# Fitting two helices against a ketosteroid isomerase-like protein

Look first at a proline, the middle one of three in a short loop on our target, a ketosteroid isomerase-like protein from Pseudomonadota. Its ring offers a small, rigid, nonpolar surface. The site also includes a largely hydrophobic stretch of helix, a lysine and a pair of arginines.

Here is the target: MGADMETRLRALEDEAEIQRLAARFSDAVNERDVVAFRSLWADQDAVWEIGEPLPPRSEGRDAIVGMLEGLFVVKHYFMQMTHTGVIDIDGDRATARFAIREHGRGEDTFYDDELVRQPDGWRFRRRSYLYRFLDQGPFPGNTYPVRPR

And here is our starting minibinder, 68 residues long: SEEEELRRQVLMGAIDDVKEAVKSIDDMTDKQIEAAIKYIEVLMEEFDLTDEQREELEAIIAQLEAAQ

Co-folded model of the target and the binder:
Amino acid sequence: MGADMETRLRALEDEAEIQRLAARFSDAVNERDVVAFRSLWADQDAVWEIGEPLPPRSEGRDAIVGMLEGLFVVKHYFMQMTHTGVIDIDGDRATARFAIREHGRGEDTFYDDELVRQPDGWRFRRRSYLYRFLDQGPFPGNTYPVRPR
Amino acid sequence: SEEEELRRQVLMGAIDDVKEAVKSIDDMTDKQIEAAIKYIEVLMEEFDLTDEQREELEAIIAQLEAAQ
């Protein structure tokens, strides 16, 4: 009874934390918060892949942050919305799939994720951004800064 | 194929983004210029570019380097 209840509670907490991690990813990107963004990735062996069949692959937290910084320079507008994910937890590892709506590049996409539990919480070990629909046109309308830079 | 078309569209979009960004080159810090150059280098390494696309991106890198 107690062990079963504790196992069920841990599973719920892990799922909630992983959903929150994906939400924090979008929040960090939308706010251009590089420090928050960096903190979401595993200390070791982190990989960010931007799109099969596309090759851009960043290995390690420093390279991942560098790629994001480049994207911030070349994209004057970027807004990512993450939907509730499908999560499968196996001990200290998890996989997830999150549907993404994004203005800027990749209107409808998925992230396929591998996550690991570190002492201070769950982290992205691998995020693979997979296109389902891409709109290459310019954004119609006006854009506004989220906050001053 | 759909995959080849997607790849072409993403590359074309990335090149367009770079071209638009360098219109504001005078507003870039040295760190931003360095980040932009690294982004372009990733594109050139990871995609099969036409001679024209390669020449265009190399010219943009030179423009960014001159602005440092």

That proline is the target's P55. The binder's first helix runs past P53, K75 and R105, while its second lies along the target helix from M67 to V74. Residues we discuss below position 50 belong to the binder, and the rest to the target.

Every structure and binding effect here is computed, and none is measured. Each variant is built on the best design so far, the current lead, and compared with it.

## 1. V10Y and V18F

Carrying V10Y and V18F, the binder is predicted to bind far more weakly than the starting design. Both valines sit in the first helix, V10 against the target's Y131 and V18 against V74. With the two rings in their place, no reliable binding arrangement emerges. The added bulk may be responsible, though we cannot say at which position.

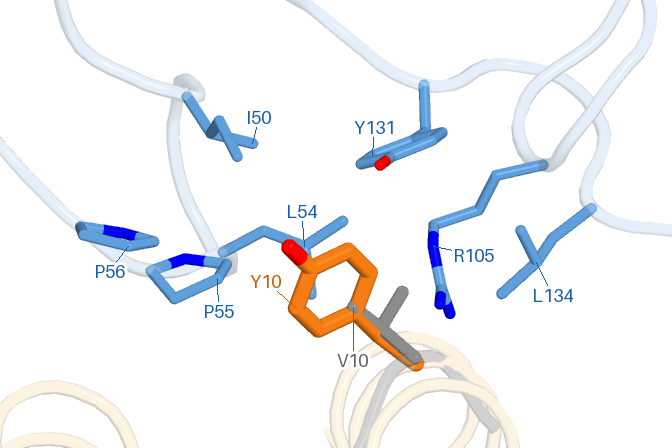
V10Y near the target's L54, P55, R105 and Y131, with the old side chain in gray, the new one in orange and target residues in blue. Here and below, any dashes link polar atoms that lie close in one sampled model; a bond that most other predictions lack is treated as absent in the text.

## 2. Q32F

With Q32F installed, we expect a much inferior binder. Q32, in the second helix, rests on the target's V73. Phenylalanine might seem a natural partner for valine, yet the model can no longer place the binder with confidence, so we have no new contacts to explain why.

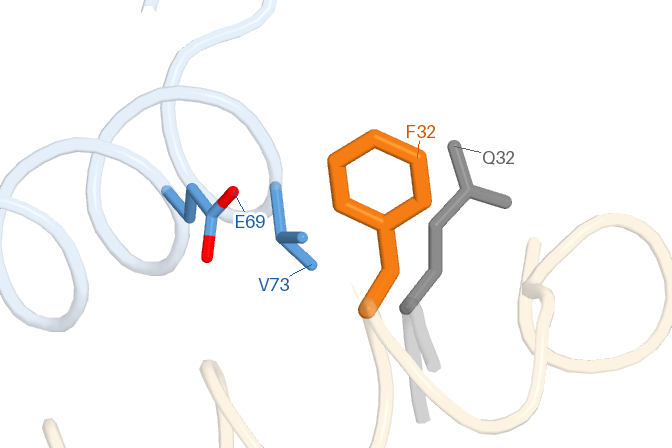
Q32F beside the target's E69 and V73.

## 3. E46W

Following E46W, the complex shows improved predicted binding. At the end of the second helix, E46 held a charged group against the target's P55 and P56. Tryptophan lies against P56 and R57, and a broad aromatic face plausibly suits a proline ring and an arginine side chain better. The binder's K31 also gains a salt bridge to E69. This variant becomes the current lead.

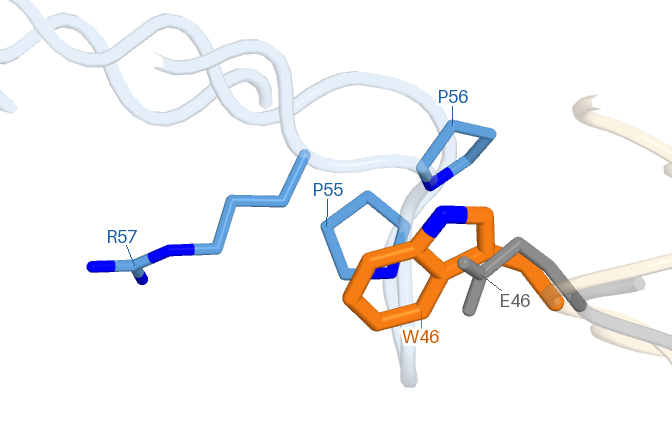
E46W with the target's P55, P56 and R57.

## 4. L6F, Q9R and Y39R

In the variant with L6F, Q9R and Y39R, modelled recognition of the target is far poorer. In the first helix, L6 touched P53 and Y131, and Q9 hydrogen-bonded to Q136. In the second, Y39 covered M67, G70, L71 and V74. Now there is no dependable placement. Putting a charge on that nonpolar patch is a reasonable suspect, but three things change at once.

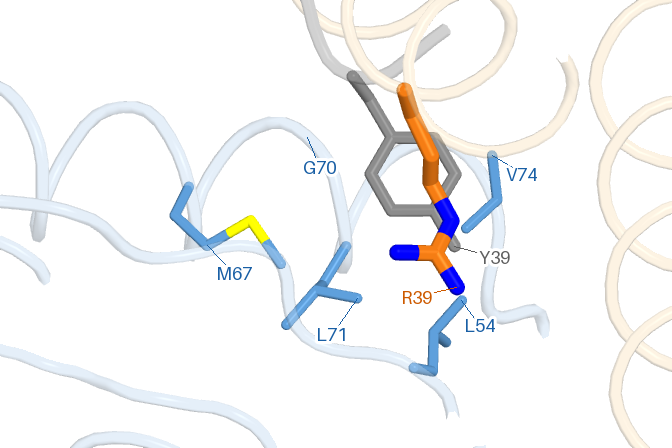
Y39R near the target's M67, G70, L71 and V74.

## 5. R7H, D17A and F47L

Carrying R7H, D17A and F47L, the binder is heavily impaired in predicted binding. H7 trades contact with L54 for a hydrogen bond to the P53 backbone, and L47, just past the second helix, shifts from P56 to L54 and P55. D17 formed salt bridges with both K75 and R105, whereas alanine only grazes V74. Losing those bridges, along with the one from K31 to E69, is a likely cost.

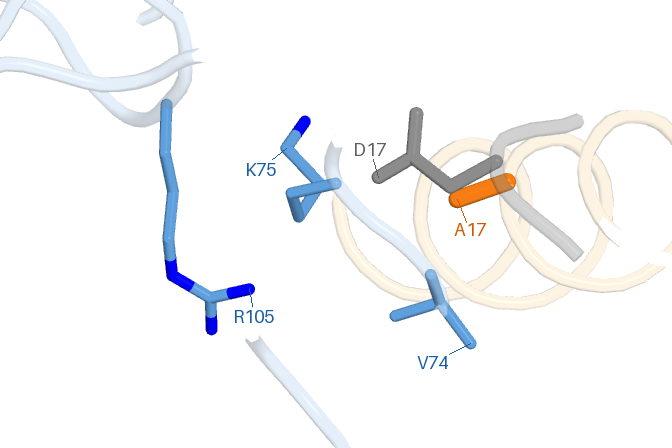
D17A with the target's V74, K75 and R105.

## 6. M28Q and Y39I

With M28Q and Y39I installed, the binder is expected to prove far inferior. M28, in the loop between the helices, leaned on the target's V73, and Y39 spanned M67 to V74. One becomes more polar, the other shorter and branched, and the model finds no convincing complex. Either replacement could weaken the hold on the target helix.

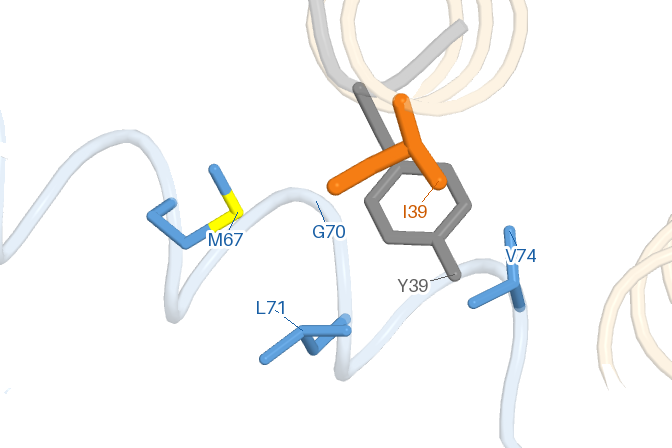
Y39I near the target's M67, G70, L71 and V74.

## 7. R7Q and A14E

Following R7Q and A14E, computed binding improves. Q7 keeps the contact with L54 and adds a hydrogen bond to the P53 backbone. A14 had no lasting partner, but glutamate reaches the target's K75, giving that lysine a second acid alongside D17. Both changes make chemical sense, and we cannot divide the credit. The pair joins W46 in the current lead.

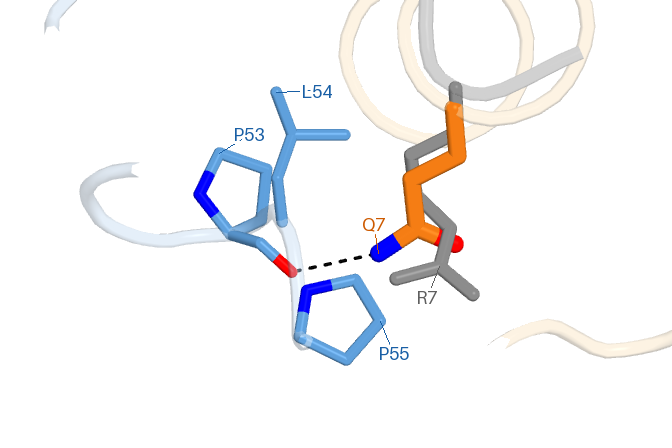
R7Q with the target's P53, L54 and P55.

## 8. E14D, Q32W and W46M

In the E14D, Q32W and W46M variant, predicted recognition falls sharply. Aspartate, one carbon shorter than glutamate, scarcely reaches K75, and the salt bridge goes. W32 still meets V73, while M46 keeps P55 and P56 but lets go of R57. The binder's V42 also leaves M67. Several small losses may be adding up.

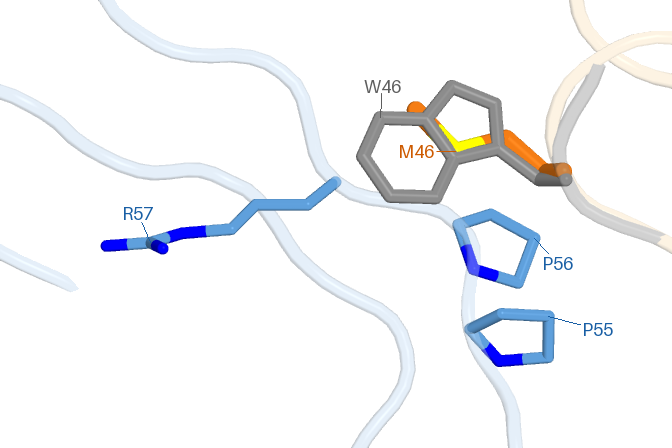
W46M with the target's P55, P56 and R57.

## 9. K38N and W46F

Carrying K38N and W46F, the binder is improved in modelled binding. K38, in the second helix, made no consistent contact, and asparagine only brushes G66 and M67. F46 touches the same P55, P56 and R57 as tryptophan, so a single ring seems sufficient. These contacts do not really explain the gain. Both replacements enter the current lead.

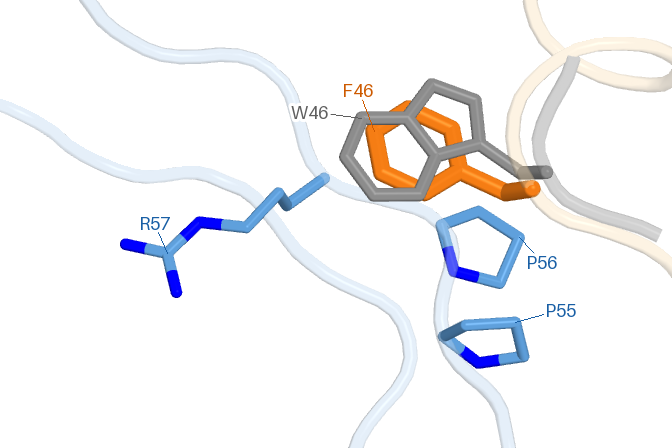
W46F with the target's P55, P56 and R57.

## 10. E14Q, A35L and Y39S

With E14Q, A35L and Y39S installed, we predict a far weaker binder. Neutral Q14 loses the bridge to K75. Serine barely reaches G70 and V74, leaving most of the tyrosine's patch uncovered. L35 extends its contacts from E69 to G70 and V73, but M28 and V42 lose theirs with the target helix. Whatever leucine adds appears to be outweighed.

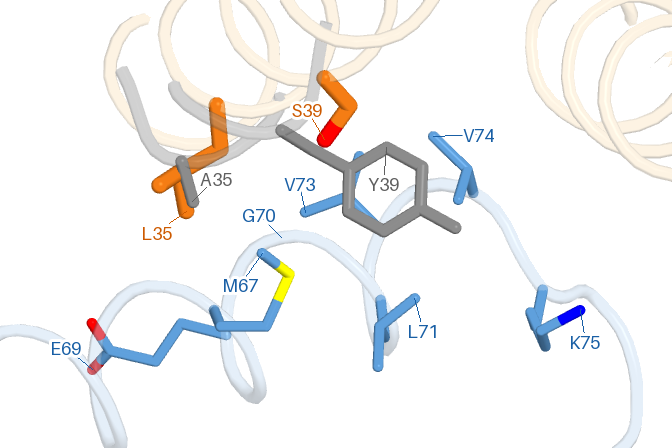
Y39S and A35L near the target's M67, E69, G70, L71, V73 and V74.

## 11. E3N, L6I and F47Y

Following E3N, L6I and F47Y, the complex shows better predicted binding. Early in the first helix, N3 and I6 both stay on P53, though I6 gives up Y131. Y47 touches P55 as well as P56. Meanwhile Q7 shifts from L54 to P55, and V10 leaves Y131 and gains a backbone hydrogen bond to Q136. A better fit around the prolines may be the reason, with no single replacement isolated. All three pass into the current lead.

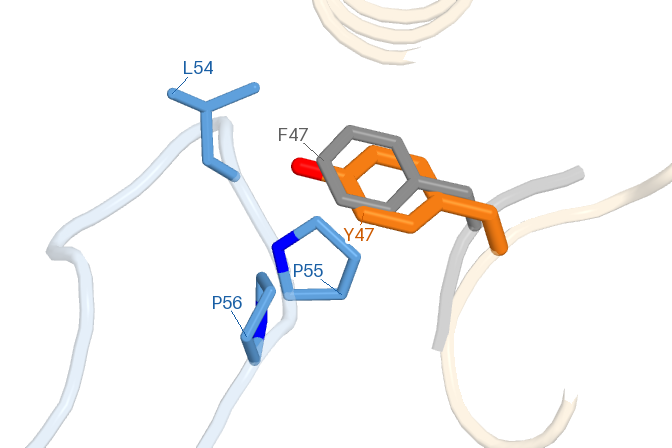
F47Y with the target's L54, P55 and P56.

## 12. V18F

In the V18F variant, computed recognition is much poorer. Valine hardly touched the target's V74, and phenylalanine does press against it, but the hydrogen bond from V10 to Q136 disappears. Perhaps the ring nudges the first helix out of position. Notice that V18F is costly by itself, so it might account for our first variant too.

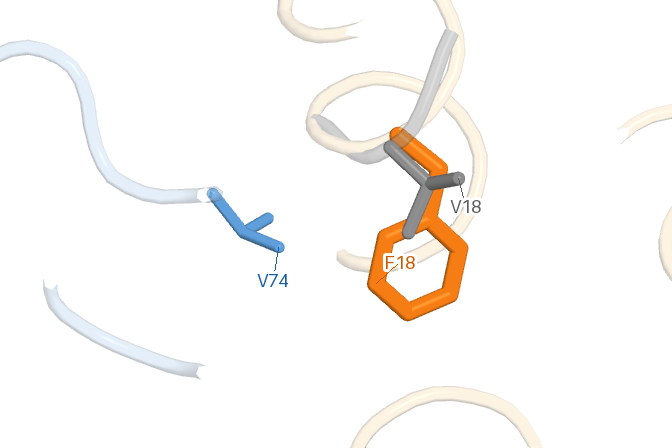
V18F beside the target's V74.

## 13. V10I and D17L

Carrying V10I and D17L, the binder is predicted to be severely impaired. I10 stays on L54 but loses the backbone bond to Q136. L17 can lie against R105, yet cannot form either of aspartate's salt bridges. E14 switches from K75 to R105, leaving the lysine without its two acids. As with D17A, the missing charge is a plausible cause.

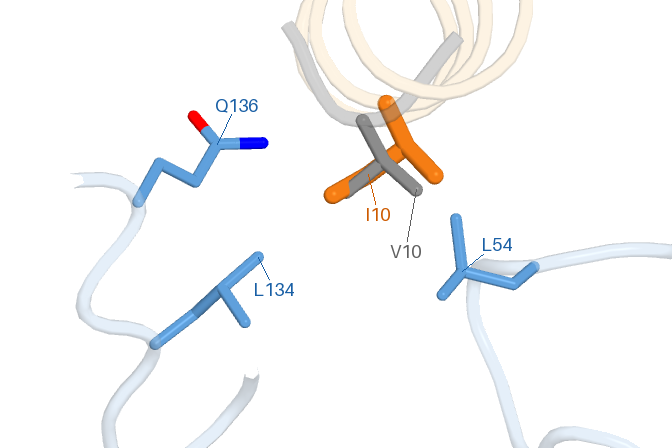
V10I with the target's L54, L134 and Q136.

## 14. D17E

With D17E installed, we expect a roughly equivalent binder. Glutamate preserves the salt bridges to K75 and R105 and adds some packing against K75. Charge appears to matter more than length at this position. The current lead keeps D17.

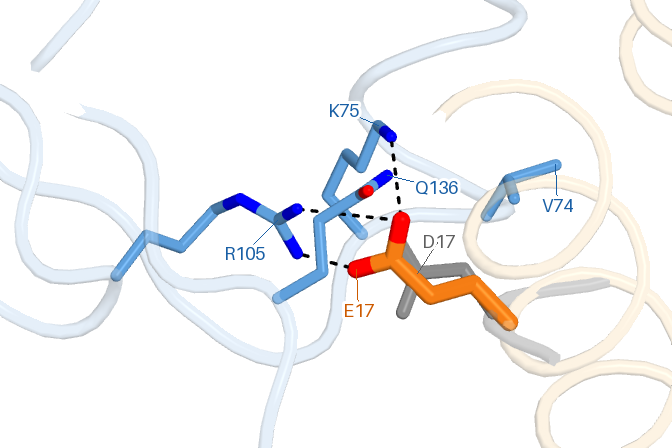
D17E with the target's V74, K75, R105 and Q136.

## 15. D17E and Y39L

Following D17E and Y39L, modelled binding drops steeply. Since D17E alone made little difference, suspicion falls on Y39L. Leucine touches the same four target residues as tyrosine, but may cover them less well than a flat ring. E17 now bridges only to K75, and V10 loses its bond to Q136, so the disturbance seems to reach the first helix.

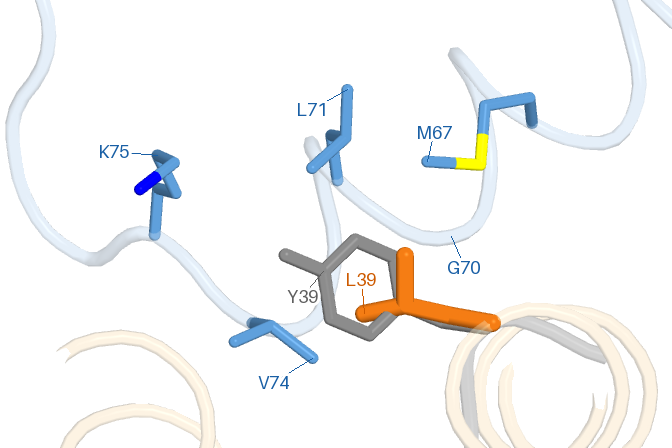
Y39L with the target's M67, G70, L71, V74 and K75.

## 16. Y39R and V42I

In the Y39R and V42I variant, predicted recognition is far poorer. I42 touches M67 just as valine did. R39 retains G70, L71 and V74, but loses M67 and brings its positive charge close to the target's K75. The bond from V10 to Q136 goes too. Repulsion and poorer coverage are likely contributors, although V42I is not tested separately.

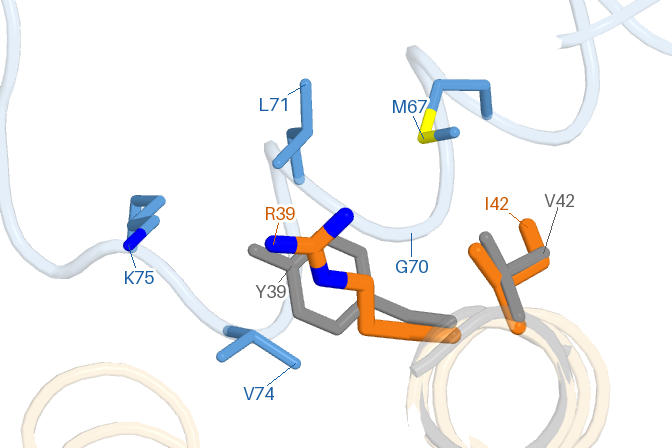
Y39R and V42I near the target's M67, G70, L71, V74 and K75.

## What this target asks of a binder

The best design overall is variant 11, which carries E3N, L6I, R7Q, A14E, K38N, E46F and F47Y relative to the start. It is predicted to bind far better than the starting design, and its interface is modelled with confidence.

Here is its sequence: SENEEIQRQVLMGEIDDVKEAVKSIDDMTDKQIEAAINYIEVLMEFYDLTDEQREELEAIIAQLEAAQ

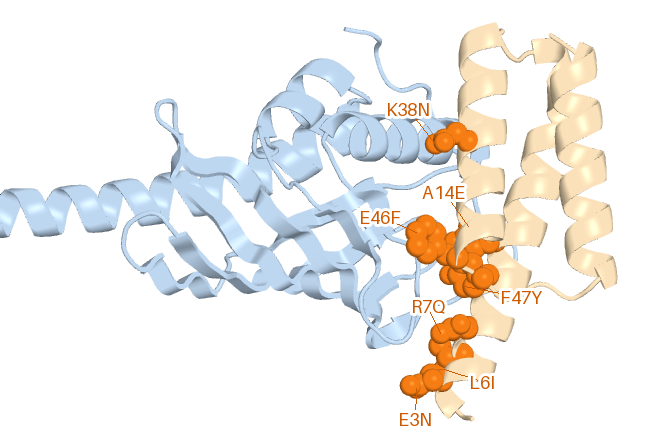
The whole final complex, with the target in pale blue, the binder in pale orange and side chains that differ from the start as orange spheres.

So what do the predictions favor? On the target's proline loop, they favor aromatic rings at binder positions 46 and 47. Position 46 has the clearest evidence, because E46W helps on its own. N3 and I6 rest on P53, Q7 hydrogen-bonds to its backbone, and V10 sits on L54 while its own backbone bonds to Q136.

Facing K75 and R105, they favor acids: glutamate at 14, where reach seems to matter, and either aspartate or glutamate at 17. On the target helix, they favor tyrosine at 39, covering M67, G70, L71 and V74. Around it, A21, M28, Q32, A35 and V42 supply smaller contacts, and K31 pairs with E69.

They argue against phenylalanine at 18 or 32, each costly alone. Every variant that removes the charge at 14 or 17, enlarges V10 or replaces Y39 also fares much worse, though always with other replacements present. In these models, keeping the salt bridges and the tyrosine is a safer course than adding bulk to gain a contact.